The starting design is a nanobody of 118 residues that sits against a helical surface of mevalonate-3-phosphate 5-kinase from Thermoplasmatales. All structures and binding outcomes described here are computer predictions, not measurements.

Target sequence: MNSRIMFIGGVPGVGKTSISGYIARNTDIDIVLSSDYLREFLRPFAPQESHLETSVYDAWKFYGDMSDDNIIRGYLDQARPIMGGINRVIARALANGEDLIIESLYFVPDMMDEMVLKNAFLAYVYIDDPDLHRSRLEDRINYTHRNSPGSRLAAHLKEYRTIMDYSMDMARGRGIGLYSTDDYALARQRLLDDFRKFVDRR

Starting nanobody: QVQLVESGGGLVQPGGSLRLSCAASGFLIGYSLMTWVRQAPGKGPEWIAVIIGGIEQYRTDSTKGRFTISRDNAKNTLYLQMTSLKPEDTALYYCAKLKYNSDEIIYRGPGTQVTVSS

Predicted starting complex, target first:
Amino acid sequence: MNSRIMFIGGVPGVGKTSISGYIARNTDIDIVLSSDYLREFLRPFAPQESHLETSVYDAWKFYGDMSDDNIIRGYLDQARPIMGGINRVIARALANGEDLIIESLYFVPDMMDEMVLKNAFLAYVYIDDPDLHRSRLEDRINYTHRNSPGSRLAAHLKEYRTIMDYSMDMARGRGIGLYSTDDYALARQRLLDDFRKFVDRR
Amino acid sequence: QVQLVESGGGLVQPGGSLRLSCAASGFLIGYSLMTWVRQAPGKGPEWIAVIIGGIEQYRTDSTKGRFTISRDNAKNTLYLQMTSLKPEDTALYYCAKLKYNSDEIIYRGPGTQVTVSS
């Protein structure tokens, strides 16, 4: 198989959308899929227990009071159907020799098929500094989402950072690369270089 | 409301085996960053192994190949299977929940004593 597959995970505000565009432009990969649009596509068909009609930052409310456990339970409910779809999309790309970049809020290593774990370049993007993360959410329109009010997303920084910290532990346990975007330009160049090495080593 | 209760410790001869259990209530271990820690008198804590999502994230060298960490999500219980026990394994063993992406202990149990002696 000679497909070039990149699957980038990260919560809102870490720069995964901008990085995926940078990688696409510098590798001539034409197809970039965002889980934001996959989520909207799946909403009318997803099972009720996925709670996809609710924003990810509110999904904990189905389980009681806000807690790290309930934030992650709500996140994983939503991730299940979306990760199922992502597995199938990557399987198709691999079978057809197609190149693909996916950038996704939903990045759950335990829900990735073995063929994804083996054949896709997996990366998780994060921000160390919570204040920088908040400012990136507040400035979201300046990066990729021109009509989305960043102040609304910044109000949910706690939920996003809980998901991010959980996802980093899961990635670390699988040896999946973690990339700090506190220095955005350095991060995107490191990702591009590592992706090229991964493709060359196959 | 959160509680961690260890059991299964005791006195065992060198070369013996023990299985420690850590029953959790007030949270779900299946979503949690969990660890076993041991502390011998006069020494600092030693992190034996860290697990999340069924995956061992960390293992100390001194127990590699002899101790196995596992969990049963249905019983909300963490296990430490110990084999080939040595006198230097004598310690208080406790389980703990860590803050995600950190080594900060959020909750721990009172521990169970393991004594390896002739």

Residues are numbered sequentially along each chain, not by an antibody scheme. In the binder's CDR1, Leu28 and Tyr31 meet the target helix bearing Asp69, Ile72, Arg73 and Leu76, while Leu33 rests against target Asp169. Ile52, Ile55 and Gln57 of CDR2 lie along the target's stretch from Tyr166 to Arg174. In CDR3, Lys97 forms a salt bridge with target Asp69, Tyr100 spans both helical segments, and Asn101 hydrogen-bonds to target Asp165, Asp169 and Arg172.

## Mutant 1: Q57L

Binder Gln57 hydrogen-bonds to the backbone and side chain of target Asp169 and lies against Arg172 and Gly173. The Q57L mutant is predicted to gain affinity over the starting design, and the mutation is carried forward.

Leu57 only grazes those target residues, while binder Tyr100 picks up a contact with target Asp68. The glutamine's hydrogen bonds may have done little to repay the cost of shedding water, or their removal may let the nanobody settle differently.

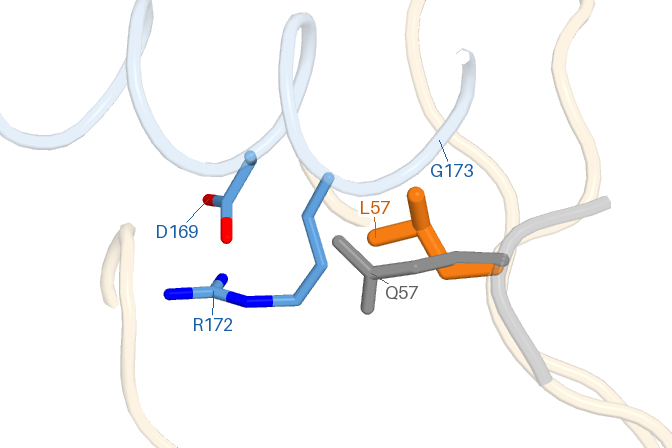
Q57L beside target Asp169, Arg172 and Gly173, with the old side chain in gray, the new one in orange and the target residues in blue. The close-ups each come from a single predicted structure, whose polar contacts are dashed; some don't hold up in repeat predictions, and the text doesn't count them.

## Mutant 2: G53R and L57K

Binder Gly53 brushes target Asp110 and Met170, and Leu57 sits loosely by target Asp169, Arg172 and Gly173. Set against the best design so far, this mutant's predicted binding is far inferior.

It has no reliable placement on the target. Arginine may not fit where glycine was, or lysine may be repelled by target Arg172; the two mutations cannot be separated here.

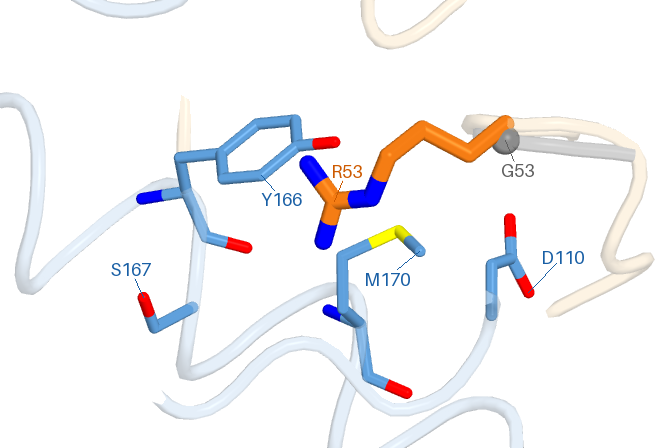
G53R laid onto the earlier design's pose, near target Asp110, Tyr166, Ser167 and Met170.

## Mutant 3: N101K

Binder Asn101 hydrogen-bonds to target Asp165 and Arg172, touches Met168, and bonds through its backbone to Asp169. Predicted affinity after N101K is sharply reduced.

The bound position becomes uncertain. An asparagine amide can both donate to an aspartate and accept from an arginine, whereas lysine only donates, is longer and brings a positive charge. It probably cannot serve both partners.

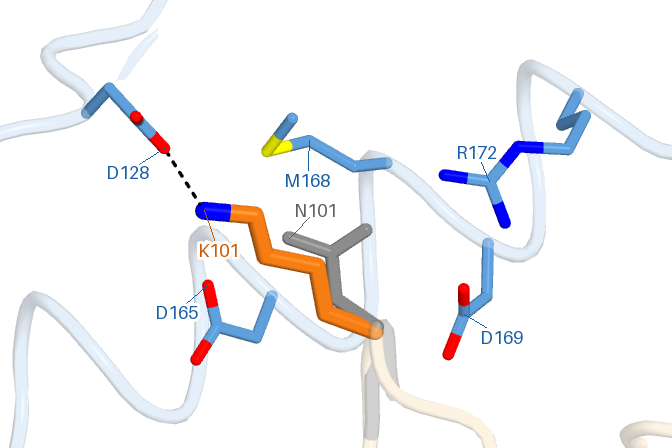
N101K among target Asp165, Met168, Asp169 and Arg172.

## Mutant 4: I52F

Binder Ile52 nestles against target Tyr166, Asp169 and Met170. With I52F in place, the nanobody is expected to bind much worse.

No dependable complex emerges. Since phenylalanine is also hydrophobic, shape is the likelier problem: a broad, rigid ring may not fit the space that isoleucine fills.

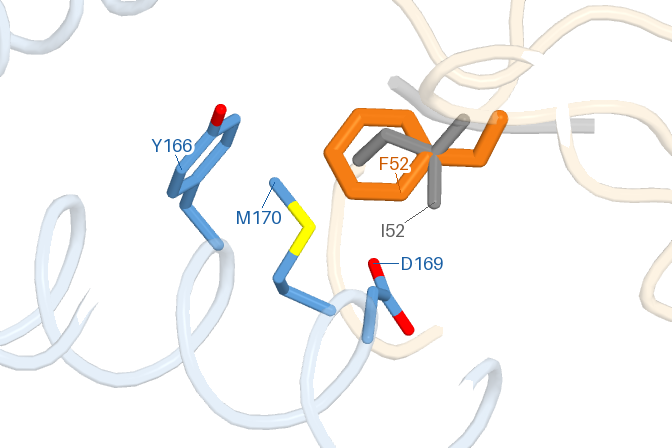
I52F next to target Tyr166, Asp169 and Met170.

## Mutant 5: I52L and Y100W

Binder Ile52 contacts target Tyr166, Asp169 and Met170, and binder Tyr100 lies across target Asp68, Ile72, Thr162, Asp165 and Tyr166. The double mutant suffers a large loss of predicted affinity.

Its contacts cannot be assigned with confidence. Tryptophan may be too bulky between the helical segments, leucine may branch in an awkward place, or both may contribute.

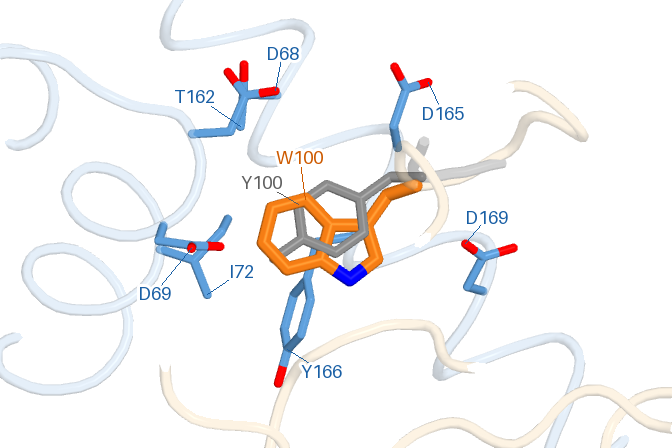
Y100W with target Asp68, Ile72, Thr162, Asp165 and Tyr166.

## Mutant 6: Y31N and Y100H

Both mutations replace binder tyrosines: Tyr31 leans on target Arg73 and Leu76, and Tyr100 occupies the site around target Ile72 and Tyr166. Compared with the best design so far, modelled binding is far weaker.

The nanobody finds no well-defined seat. Two smaller, more polar side chains probably cover the target's hydrophobic surface less well, though neither is tested alone.

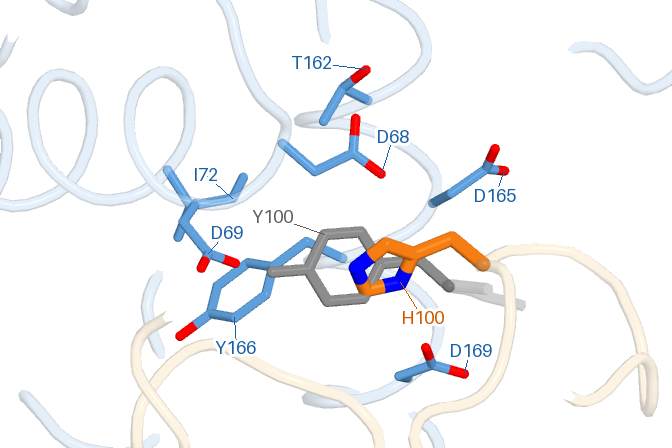
Y100H overlaid on the earlier design's pose, with target Asp68, Ile72, Asp165 and Tyr166.

## Mutant 7: S32Y

Binder Ser32 makes only glancing contact with target Asp69. After S32Y, computed affinity falls steeply.

The predicted arrangement is too uncertain to read. Losing so slight a contact hardly explains the result, so the large ring may be crowding the interface or disturbing CDR1.

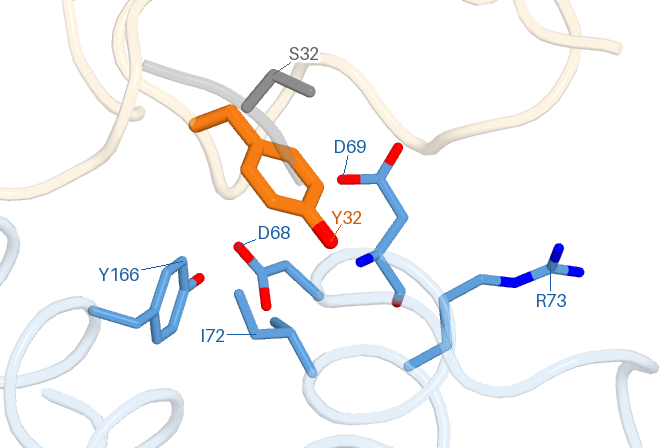
S32Y near target Asp68, Asp69, Ile72, Arg73 and Tyr166.

## Mutant 8: L33Y and Y100F

Binder Leu33 rests on target Asp169, while Tyr100 reaches from target Asp68 and Ile72 to Thr162, Asp165 and Tyr166. With both mutations in place, the nanobody is predicted to bind far worse.

There is no trustworthy bound structure. Tyrosine at position 33 could crowd target Asp169, or the hydroxyl removed at position 100 could matter; this pair alone cannot say which.

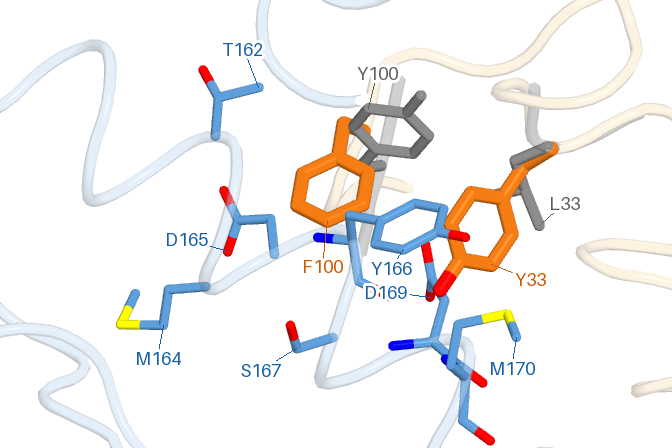
L33Y and Y100F laid onto the earlier design's pose, by target Thr162, Asp165, Tyr166 and Asp169.

## Mutant 9: L28Y and Y31M

Binder Leu28 touches target Arg73 and makes a backbone hydrogen bond to Asp69, and binder Tyr31 covers target Arg73 and Leu76. The mutant roughly keeps its predicted affinity, and the mutations are not carried forward.

Tyr28 lies against target Arg73 and hydrogen-bonds to it, and Met31 contacts target Asp69, Ile72 and Arg73. However, the backbone bond to Asp69 disappears, as does the contact between binder Tyr100 and target Asp68. The gains and losses plausibly cancel.

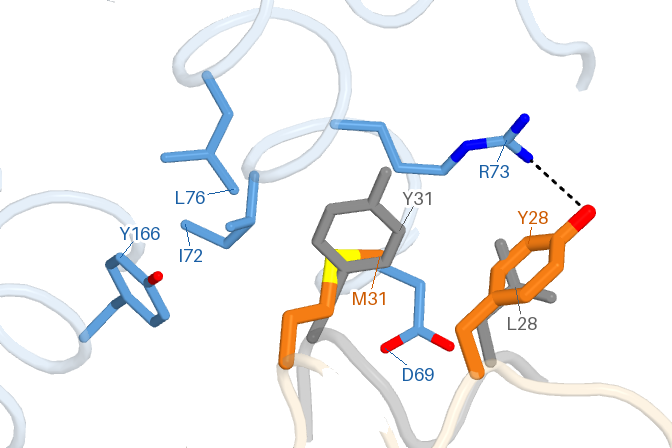
L28Y and Y31M facing target Asp69, Ile72, Arg73 and Leu76.

## Mutant 10: L28D and L33Y

Binder Leu28 meets target Asp69 and Arg73, and Leu33 meets target Asp169. Against the best design so far, this mutant's computed binding is much poorer.

Its position on the target is unresolved. L33Y now appears in two strongly disfavored pairs, which suggests limited room there without proving it. Aspartate at position 28 could also be repelled by target Asp69.

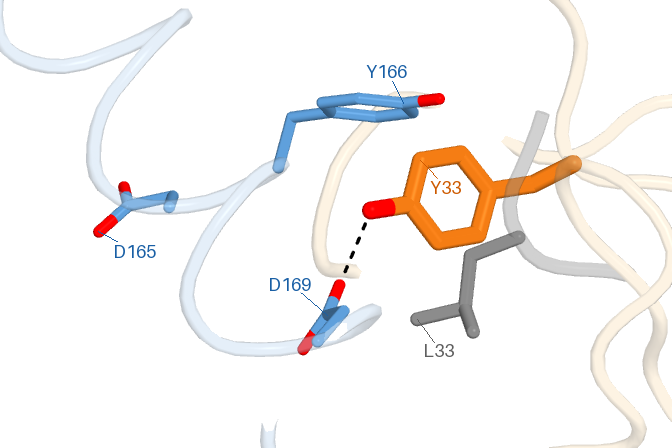
L33Y beside target Asp165, Tyr166 and Asp169.

## Mutant 11: K97N

Binder Lys97 forms the salt bridge with target Asp69. Expected affinity after K97N is greatly reduced.

No convincing binding geometry remains. Asparagine is neutral and shorter, so it probably loses both the reach and the attraction that lysine offers this acidic part of the target.

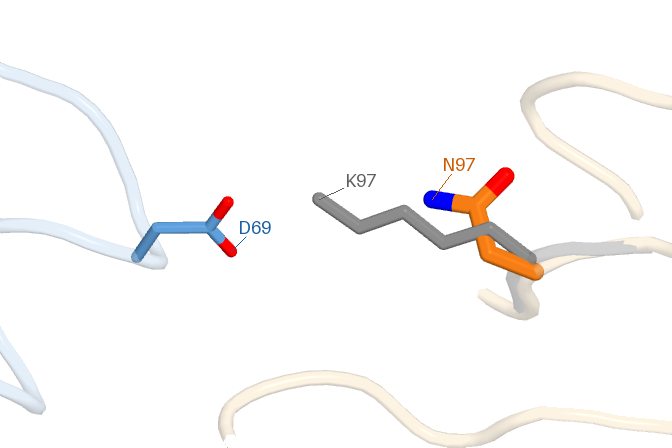
K97N superimposed on the earlier design's pose, with target Asp69.

## Mutant 12: Y31F

Binder Tyr31 lies against target Arg73 and Leu76. With Y31F in place, the nanobody is predicted to bind about as well, and the best design so far retains its tyrosine.

Phe31 touches the same target residues. This suggests that the ring does the work here and the hydroxyl adds little.

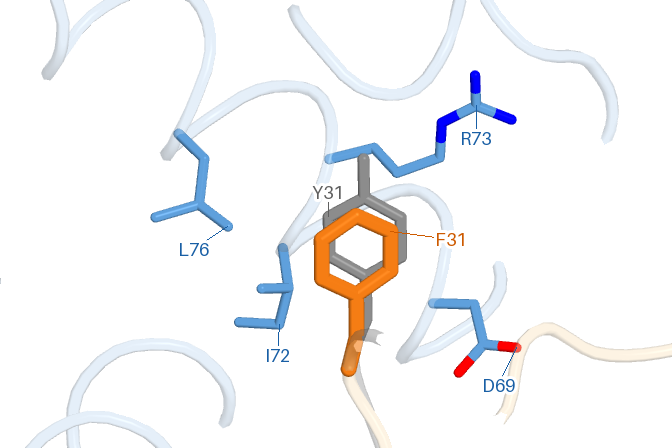
Y31F with target Asp69, Ile72, Arg73 and Leu76.

## Mutant 13: L33V and N101D

Binder Leu33 touches target Asp169, and Asn101 hydrogen-bonds to target Asp165, Asp169 and Arg172 while resting on Met168. The mutant is predicted to lose a great deal of affinity.

It cannot be placed reliably. Aspartate has asparagine's shape but lacks its side-chain donor, and would put a negative charge beside two target aspartates. That is a plausible cause, although the shorter valine may also lose contact.

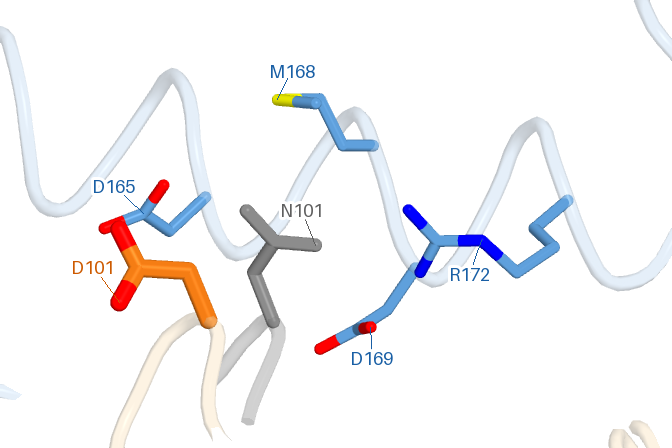
N101D laid onto the earlier design's pose, among target Asp165, Met168, Asp169 and Arg172.

## Mutant 14: F27K and L28H

Binder Phe27 only skims target Asp69, while Leu28 bonds to that residue through its backbone and touches target Arg73. Next to the best design so far, predicted binding is far inferior.

The modelled complex is too doubtful to give contacts. Phe27 often helps support CDR1 in antibody domains, so lysine may unsettle the loop, but an effect of histidine cannot be excluded.

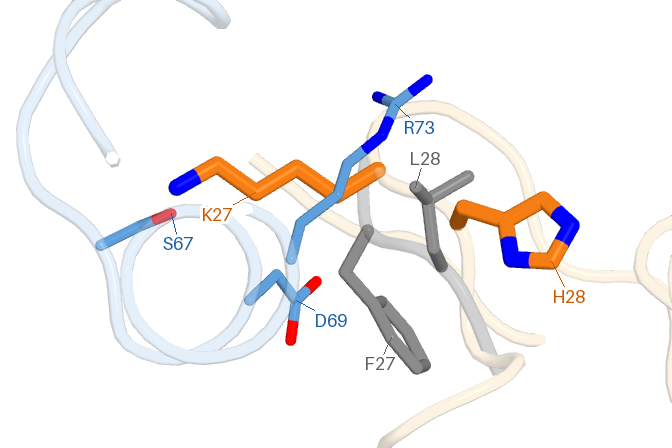
F27K and L28H overlaid on the earlier design's pose, near target Ser67, Asp69 and Arg73.

## Mutant 15: G30Q

Binder Gly30 has no consistent contact with the target. Predicted affinity after G30Q is improved, and the mutation joins Q57L in the best design so far.

Gln30 makes no lasting contact either, so the contacts do not explain the gain. One possibility is that replacing a flexible glycine steadies CDR1.

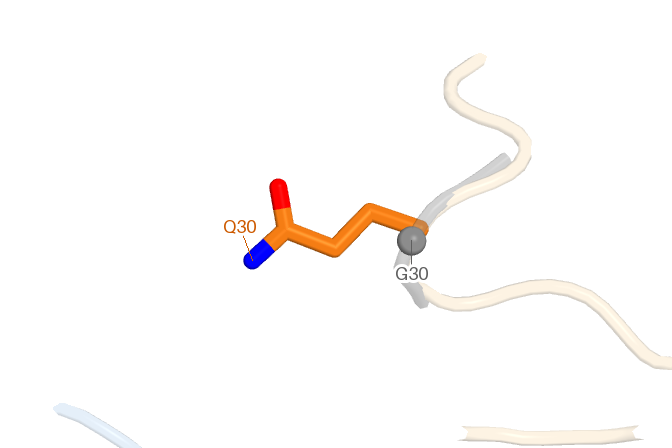
G30Q, with no target residue close enough to be drawn.

## Mutant 16: I55T and Y100F

In the best design so far, binder Ile55 touches target Met170, Gly173 and Arg174, and Tyr100 touches target Asp68, Ile72, Thr162, Asp165 and Tyr166. With both mutations in place, the nanobody is expected to bind better, and both are kept.

Phe100 preserves the tyrosine's contacts, Thr55 touches only target Gly173, and the backbone of binder Gly54 gains a hydrogen bond to target Asp110. The smaller threonine may let CDR2 shift to make that bond, but neither mutation can be credited alone. Phenylalanine is evidently acceptable here, which points to L33Y as the likelier problem in mutant 8.

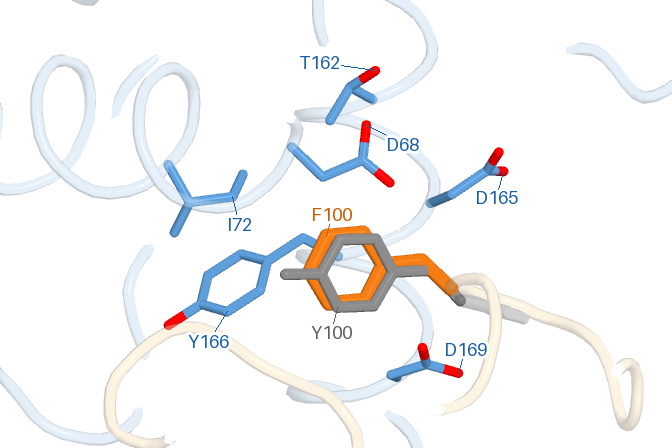
Y100F among target Asp68, Ile72, Thr162, Asp165 and Tyr166.

## The final design

The best design overall carries G30Q, I55T, Q57L and Y100F. It has a confidently modelled interface and is predicted to bind far better than the starting design.

Final nanobody: QVQLVESGGGLVQPGGSLRLSCAASGFLIQYSLMTWVRQAPGKGPEWIAVIIGGTELYRTDSTKGRFTISRDNAKNTLYLQMTSLKPEDTALYYCAKLKFNSDEIIYRGPGTQVTVSS

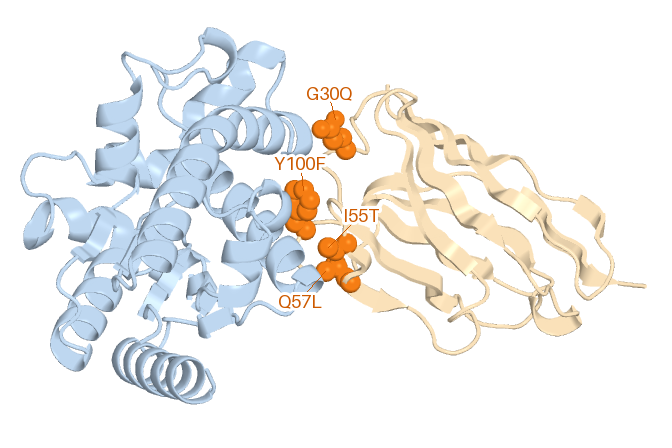
The whole final complex, with the target in pale blue, the binder in pale orange and the side chains that differ from the start as orange spheres.

## What this target wants

The predictions favor closely fitting hydrophobic side chains at the center of the interface. These are a phenyl ring at binder position 100 against target Ile72 and Tyr166, isoleucine at 52 against target Tyr166 and Met170, and leucine at 33 against target Asp169. They also favor a neutral amide at 101, linking target Asp165 and Arg172. Lysine is preferred to asparagine at 97, although its salt bridge is not among the final design's contacts.

The edges allow more choice. Binder position 31 accepts tyrosine or phenylalanine, or methionine together with Tyr28. Leucine at 57, which ends up against target Asp169 and Arg172, and glutamine at 30 each improve predicted binding, as does threonine at 55 when paired with Phe100.

The predictions argue against a bulky ring at binder position 32 or 52 and against lysine at 101. On the weaker evidence of paired mutations, they also discourage tyrosine at 33, tryptophan or histidine at 100, and new charges at 27, 28, 53, 57 or 101.